Researcher: The binder covers a mostly helical surface of an amino acid racemase from Pseudomonadota, where nonpolar side chains lie among charged ones.

The target is: MIACNTAHYWFEQLKTKSKVEMLSMIEATVNEVVQSGKQRIGLLATDATLATKLYKNRLEAQGLTFIRPTEEGQKAVMESIYLLKSGEVEQSVALMLKQRDELIRLGAESIILGCTEVPIILAKEIEKEPHLYVDSTLALVRAAIHWYQTH

The starting minibinder, 90 residues long, is: SELRRLRRRRAATQLAVEAVQYILYRQENGPDDEDDEENERRLRMLRQLRDLLREDAGHPDSPFDFLPDDYREGLLRLVEAYIRDLEAAQ

Folding the sequences together gives this model.
Amino acid sequence: MIACNTAHYWFEQLKTKSKVEMLSMIEATVNEVVQSGKQRIGLLATDATLATKLYKNRLEAQGLTFIRPTEEGQKAVMESIYLLKSGEVEQSVALMLKQRDELIRLGAESIILGCTEVPIILAKEIEKEPHLYVDSTLALVRAAIHWYQTH
Amino acid sequence: SELRRLRRRRAATQLAVEAVQYILYRQENGPDDEDDEENERRLRMLRQLRDLLREDAGHPDSPFDFLPDDYREGLLRLVEAYIRDLEAAQ
């Protein structure tokens, strides 16, 4: 019984190992968002992350409202990330700030930073308003440390 | 330069994320059947993170300045525990 389900599950997960790794970060992040008590939650992340629908599904399962950039806005998020990688920091920041502002206009009370580049791009803004953001990288690190401290 | 600092922080953050994802996966699933080559890669990753965390003492260019001191210490101890675990399996 257990072996049959486990074998089938492993075949499927071998094709999606990056989803399994992403799940631990998403779970830690959503737990922190739930603890904040905020209801309307924005996301700044890659196209790949959005395509999984894992943030959307997990937030809505908790009764929270998921807010994402428009399709055009998401192109700007991806361009911002690529610009950071190429060293064009000022242009990268400008594009990401615009999308941060759009999420707020759409009603976001908190914004998940869903990849390692976004907290770097928005570093100055996070210093100004740390409570507005949930950094998925920090959430993951905090979850691991908390687990270690309690086990 | 500021760009060099940001690139170092990005690289260190990515290393920390990869290490922590492995640790949480290991906690959830126990030891797996990966071959010696993958386990050597995991060990290199964990040792690299350990060395960076140990070098962090008060340096203004620290790539982990985004972590509170107790979190840096906790992460270091966690990484050291899993290094010992992988070394014992060899």

Modeller: Every structure and binding effect here is computed rather than measured. Each mutant changes only the binder and is compared with the parent, the best design so far.

Researcher: Take Leu6Pro+Gln14Tyr, in helix 1. Leu6 rests against target Val89 and Ile120, while Gln14 grazes target Thr116 and Glu117.

Modeller: It is predicted to bind far worse, with no reliable placement on the target. Proline may disrupt the helix, though the tyrosine could contribute.

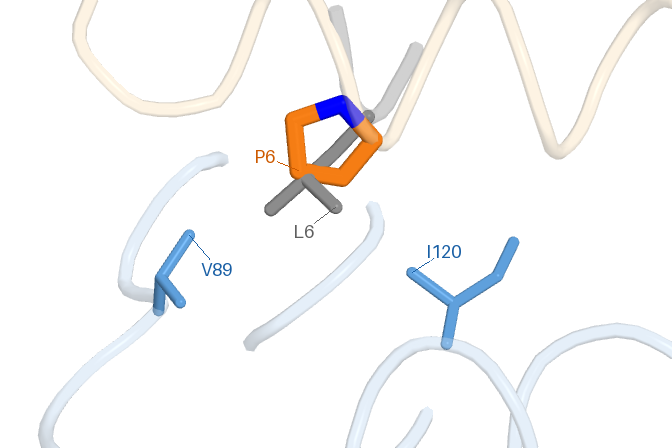
Leu6Pro overlaid on the parent's pose near target Val89 and Ile120, with the old side chain gray, the new one orange and target residues blue. The close-ups each come from a single predicted structure, whose polar contacts are dashed; the text follows the consensus of the predictions, so the two can differ.

Researcher: And Arg10His+Val20Glu, on the same helix? Arg10 forms a salt bridge with target Glu117 and touches Lys85 and Ile120; binder Val20 meets target Leu140.

Modeller: This comes out far behind in the prediction, and its docking is uncertain. Losing a charge pair or putting a carboxylate against leucine could each be costly.

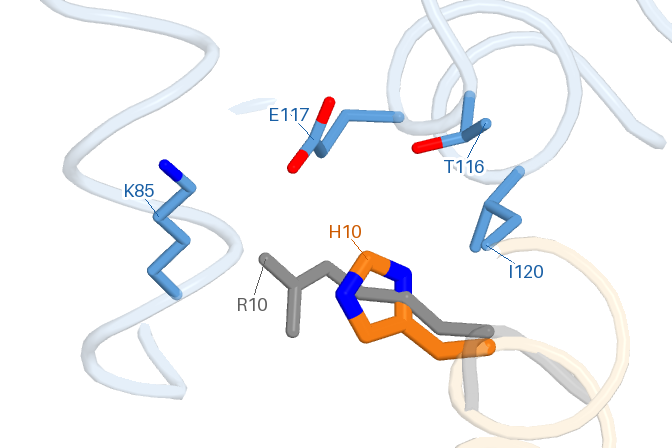
Arg10His overlaid on the parent's pose near target Lys85, Glu117 and Ile120.

Researcher: What of Leu3Val+Tyr71Phe? Leu3 touches target Gly87, and Tyr71, in helix 3, lies against target Arg142 and Ile145.

Modeller: The pair is predicted to weaken binding greatly. No dependable complex emerges, so contacts cannot explain why such conservative changes matter.

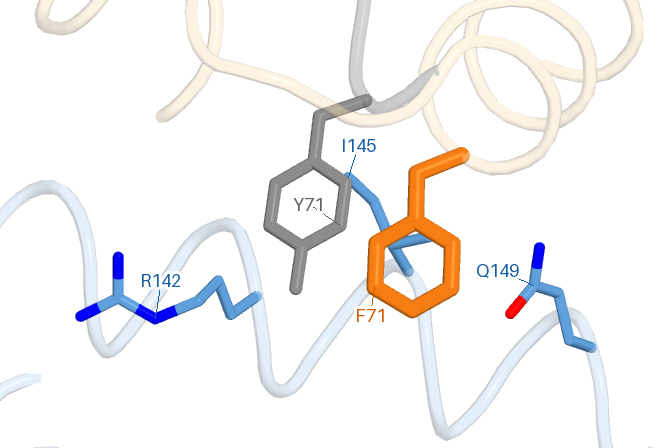
Tyr71Phe beside target Arg142 and Ile145.

Researcher: Glu2Arg+Tyr71Glu replaces that same tyrosine, along with a helix 1 glutamate that has no stable contact.

Modeller: It is predicted to bind better and becomes the parent. Arg2 touches target Val89 and pairs with Glu90, although target Lys124 is close. Glu71 pairs with target Arg142, and binder Val20 gains target Val141. Either new salt bridge may help.

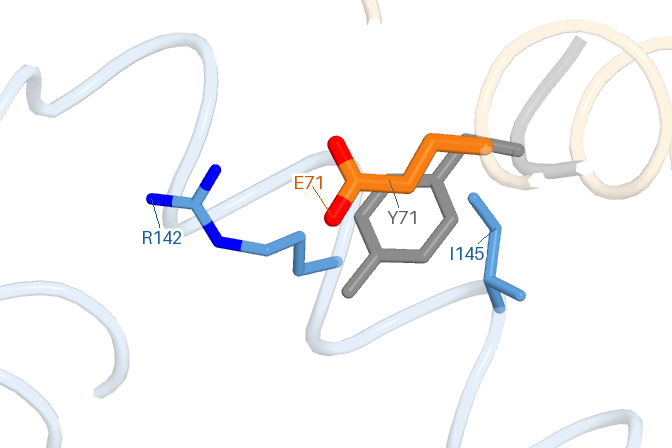
Tyr71Glu beside target Arg142 and Ile145.

Researcher: How about Arg10Tyr+Gln27Phe? Arg10 still bridges to target Glu117, and Gln27, in helix 1, leans on target Trp147.

Modeller: The prediction puts it behind. Tyr10 hydrogen-bonds to target Glu117 and touches Ile120, while Phe27 keeps the tryptophan contact. A neutral hydrogen bond may be a poor substitute for the charge pair, but the two mutations are not separated.

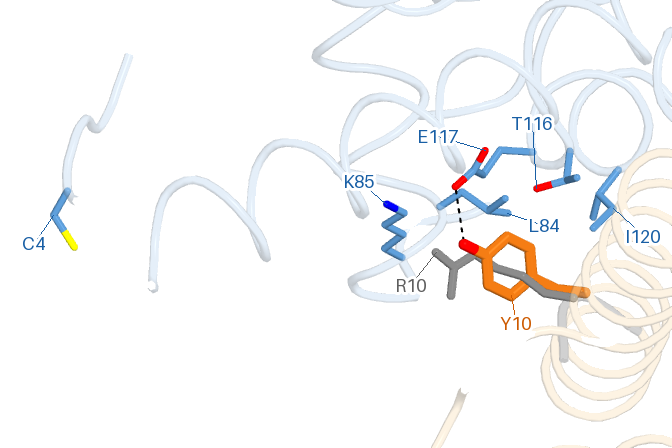
Arg10Tyr among target Lys85, Glu117 and Ile120.

Researcher: And Gln21His+Tyr82Asp? Gln21, in helix 1, contacts target Glu21 and Leu140; Tyr82, in helix 3, only brushes target Trp147.

Modeller: It is predicted to bind worse. His21 keeps both contacts and hydrogen-bonds to the backbone of target Glu21, binder Val20 gains target Ala144, and Asp82 has no lasting partner. These contacts do not explain the decline.

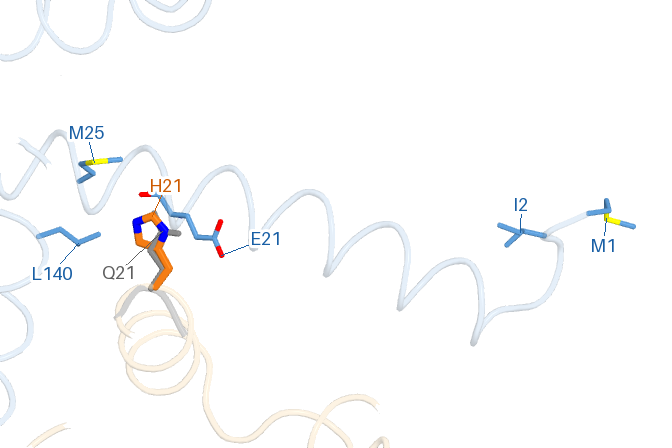
Gln21His near target Glu21, Met25 and Leu140.

Researcher: Consider Glu28Lys+Glu71Leu. Glu28, in helix 1, has no regular partner, while Glu71 has its salt bridge to target Arg142.

Modeller: This is predicted to strengthen binding greatly, and both mutations carry forward. Lys28 pairs with target Glu27, and Leu71 lies against target Arg142, although binder Leu67 loses its packing with target Leu138. The new charge pair may help, as may leucine's fit against the arginine's hydrocarbon stem.

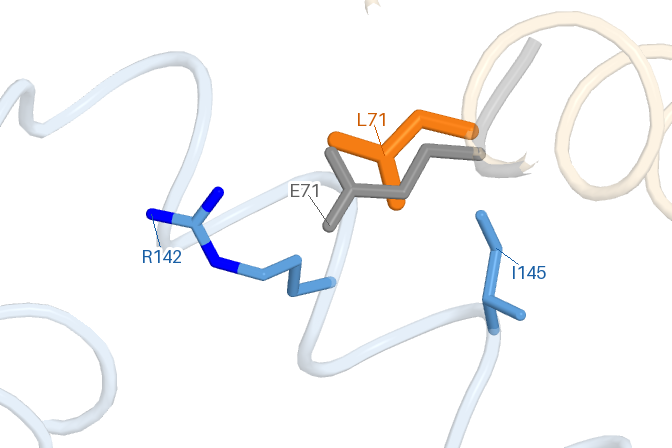
Glu71Leu beside target Arg142 and Ile145.

Researcher: What about Leu24Phe+Gln27Tyr, in helix 1? Leu24 sits against target Ser24, Leu140 and Ala144. Gln27 touches target Trp147 and hydrogen-bonds to the Ala144 backbone.

Modeller: Predicted binding is weaker. Phe24 adds target Ala143 and Trp147, while Tyr27 keeps the tryptophan but loses the hydrogen bond. Extra aromatic surface apparently fails to offset that loss, or it crowds the site.

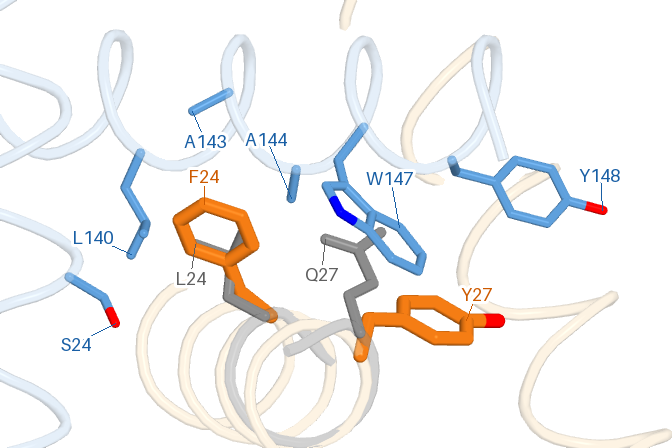
Leu24Phe+Gln27Tyr against target Leu140, Ala143, Ala144 and Trp147.

Researcher: And Arg2Lys+Tyr25His? Arg2 pairs with target Glu90 near Lys124, and Tyr25, also in helix 1, touches target Val20.

Modeller: The prediction is about level, so the parent stays. Neither new residue holds a contact, which suggests that the old contacts contribute little overall.

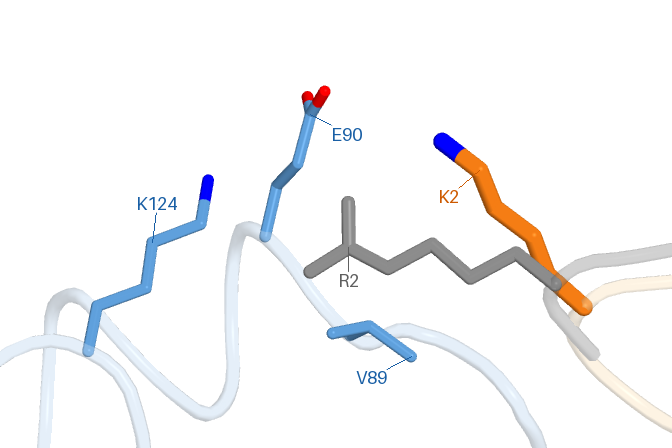
Arg2Lys near target Val89, Glu90 and Lys124.

Researcher: Tyr25Lys+Leu67Ile changes that tyrosine again, plus a loop leucine that skims target Leu138.

Modeller: Predicted binding hardly changes, and neither mutation is kept. Lys25 lets go of target Val20, Ile67 settles against target Leu138, and binder Arg42 no longer sits near the like-charged target Lys17. Small gains and losses may cancel.

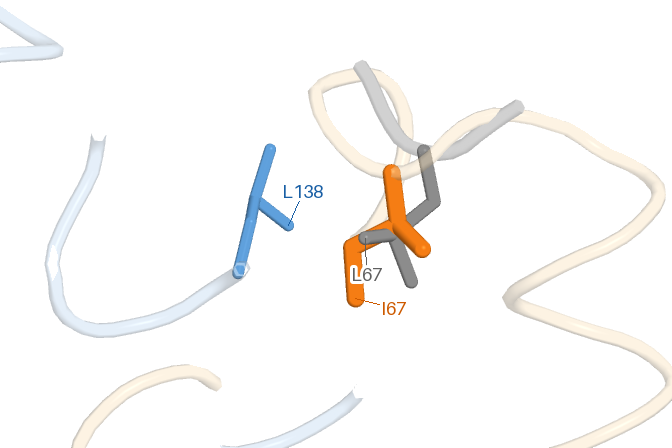
Leu67Ile beside target Leu138.

Researcher: What happens with Ala16Leu+Arg77Pro, in helices 1 and 3? Neither old residue consistently touches the target.

Modeller: It comes out ahead in the prediction and becomes the parent. Leu16 reaches target Val141, while Pro77 just brushes target Tyr148. Binder Gln21, Leu24 and Leu71 gain target Met25, Ala143 and Val141 respectively, though Arg10 leaves target Ile120. Broader nonpolar packing is a plausible reason, but proline might also reshape its helix, so neither mutation gets sole credit.

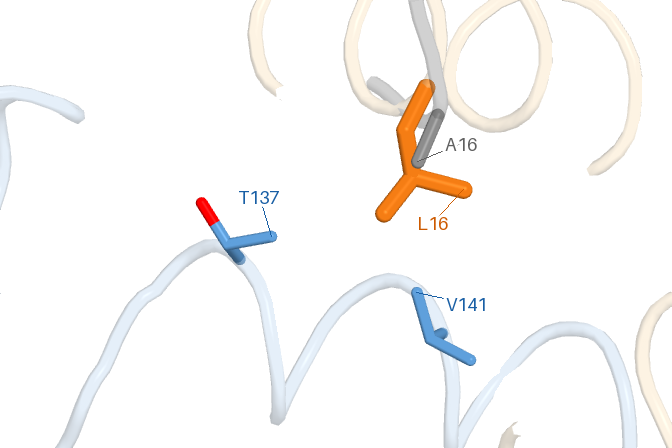
Ala16Leu near target Thr137 and Val141.

Researcher: And Arg10Gln+Gln21His? Arg10 pairs with target Glu117 beside Lys85; Gln21 contacts target Glu21, Met25 and Leu140.

Modeller: It is predicted to bind about equally, leaving the parent in place. Gln10 only grazes its neighbours, and His21 keeps the glutamine's contacts. Binder Leu78 gains target Ile145, while Leu24 and Tyr25 lose target Ser24 and Val20. Relief from repulsion by target Lys85 may offset the lost salt bridge.

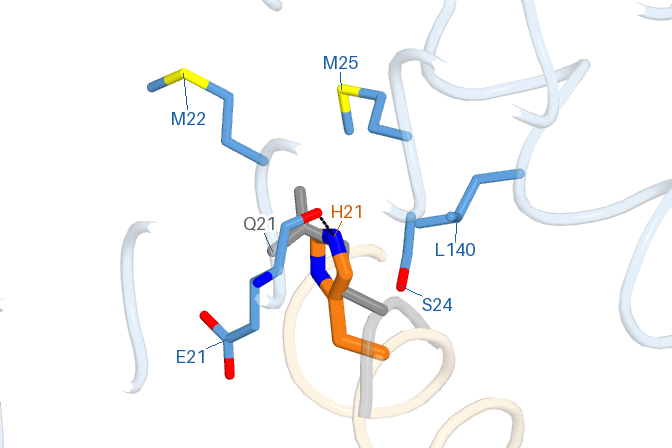
Gln21His among target Glu21, Met25 and Leu140.

Researcher: How does Tyr25Ala+Gly74Met fare? Tyr25 rests on target Val20, and Gly74, in helix 3, scarcely reaches target Ile145.

Modeller: It roughly ties in the prediction and is not adopted. Met74 and binder Leu78 both meet target Ile145, but binder Ala25, Gln21, Leu24 and Leu71 lose target Val20, Met25, Ser24 and Val141 respectively. Packing seems to shift without improving.

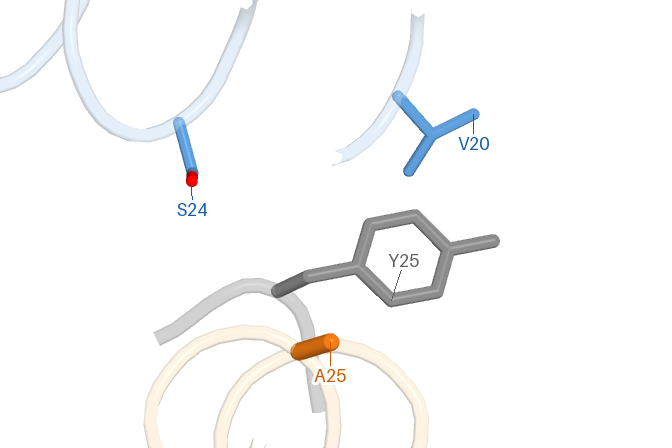
Tyr25Ala near target Val20 and Ser24.

Researcher: Take Thr13Leu+Leu71Phe. Thr13, in helix 1, touches target Thr116; Leu71 contacts target Val141, Arg142 and Ile145.

Modeller: This mutant is predicted to bind far worse. Leu13 adds target Ile120, and Phe71 trades target Ile145 for Leu138. Binder Leu6, Gln21 and Tyr25 lose target Ile120, Met25 and Val20 respectively, so the added bulk may displace helix 1.

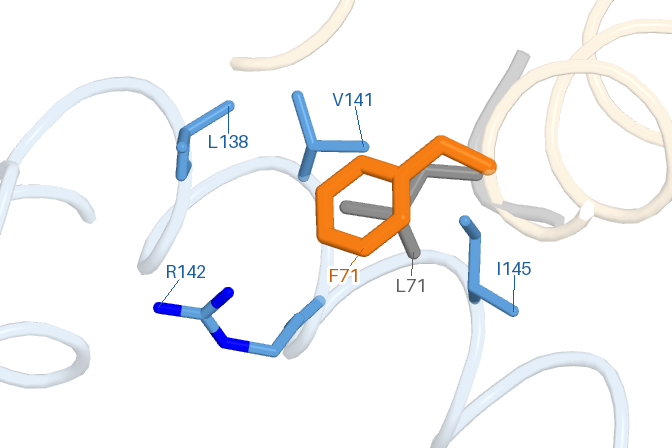
Leu71Phe among target Leu138, Val141, Arg142 and Ile145.

Researcher: And Arg9His+Leu78Phe? Arg9, in helix 1, lies on target Ile120, and Leu78, in helix 3, on target Ala144 and Tyr148.

Modeller: It falls far behind in the prediction. Both new residues keep those partners, but binder Arg2 loses its salt bridge to target Glu90, and Gln27 its hydrogen bond to target Ala144. A ring against that small alanine may push the surfaces apart, though His9 could share the blame.

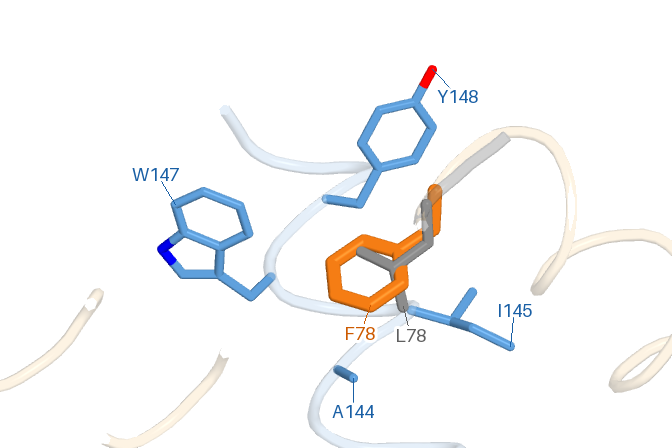
Leu78Phe near target Ala144 and Tyr148.

Researcher: Which design is best overall?

Modeller: The one carrying Glu2Arg+Ala16Leu+Glu28Lys+Tyr71Leu+Arg77Pro. It is predicted to bind far better than the start, with a confidently modelled interface, although the Lys28 salt bridge no longer appears there.

Its sequence is: SRLRRLRRRRAATQLLVEAVQYILYRQKNGPDDEDDEENERRLRMLRQLRDLLREDAGHPDSPFDFLPDDLREGLLPLVEAYIRDLEAAQ

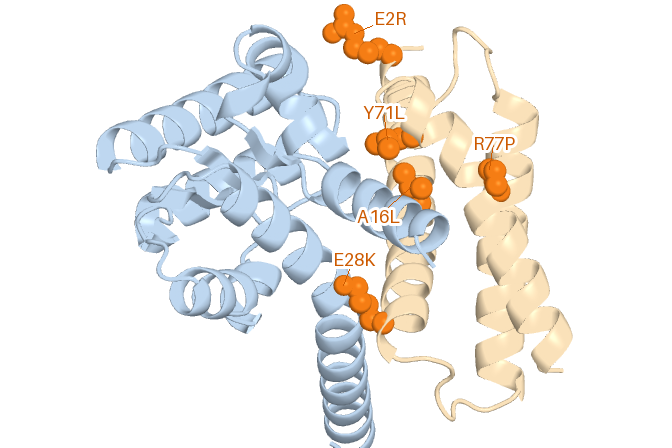
The final complex, with the target pale blue, the binder pale orange and side chains that differ from the start as orange spheres.

Researcher: What does this target want from a binder?

Modeller: The predictions favor medium-sized aliphatic side chains against the target helix running from Thr137 to Tyr148. Binder Leu16, Val17, Val20, Leu24, Leu71, Leu75 and Leu78 supply them, and Gln27 adds a hydrogen bond to the target backbone. Elsewhere, binder Leu6 covers target Leu84 and Ile120. Binder Arg2 and Arg10 pair with target Glu90 and Glu117, though mutants lacking either bridge can stay level, and binder position 25 accepts varied side chains.

The predictions disfavor mutants with aromatic replacements at binder positions 24, 27, 71 or 78, proline at 6, or glutamate at 20. Each comes with a second mutation, so these cautions are inferences. Overall, the predictions favor filling nonpolar gaps over enlarging residues that already fit.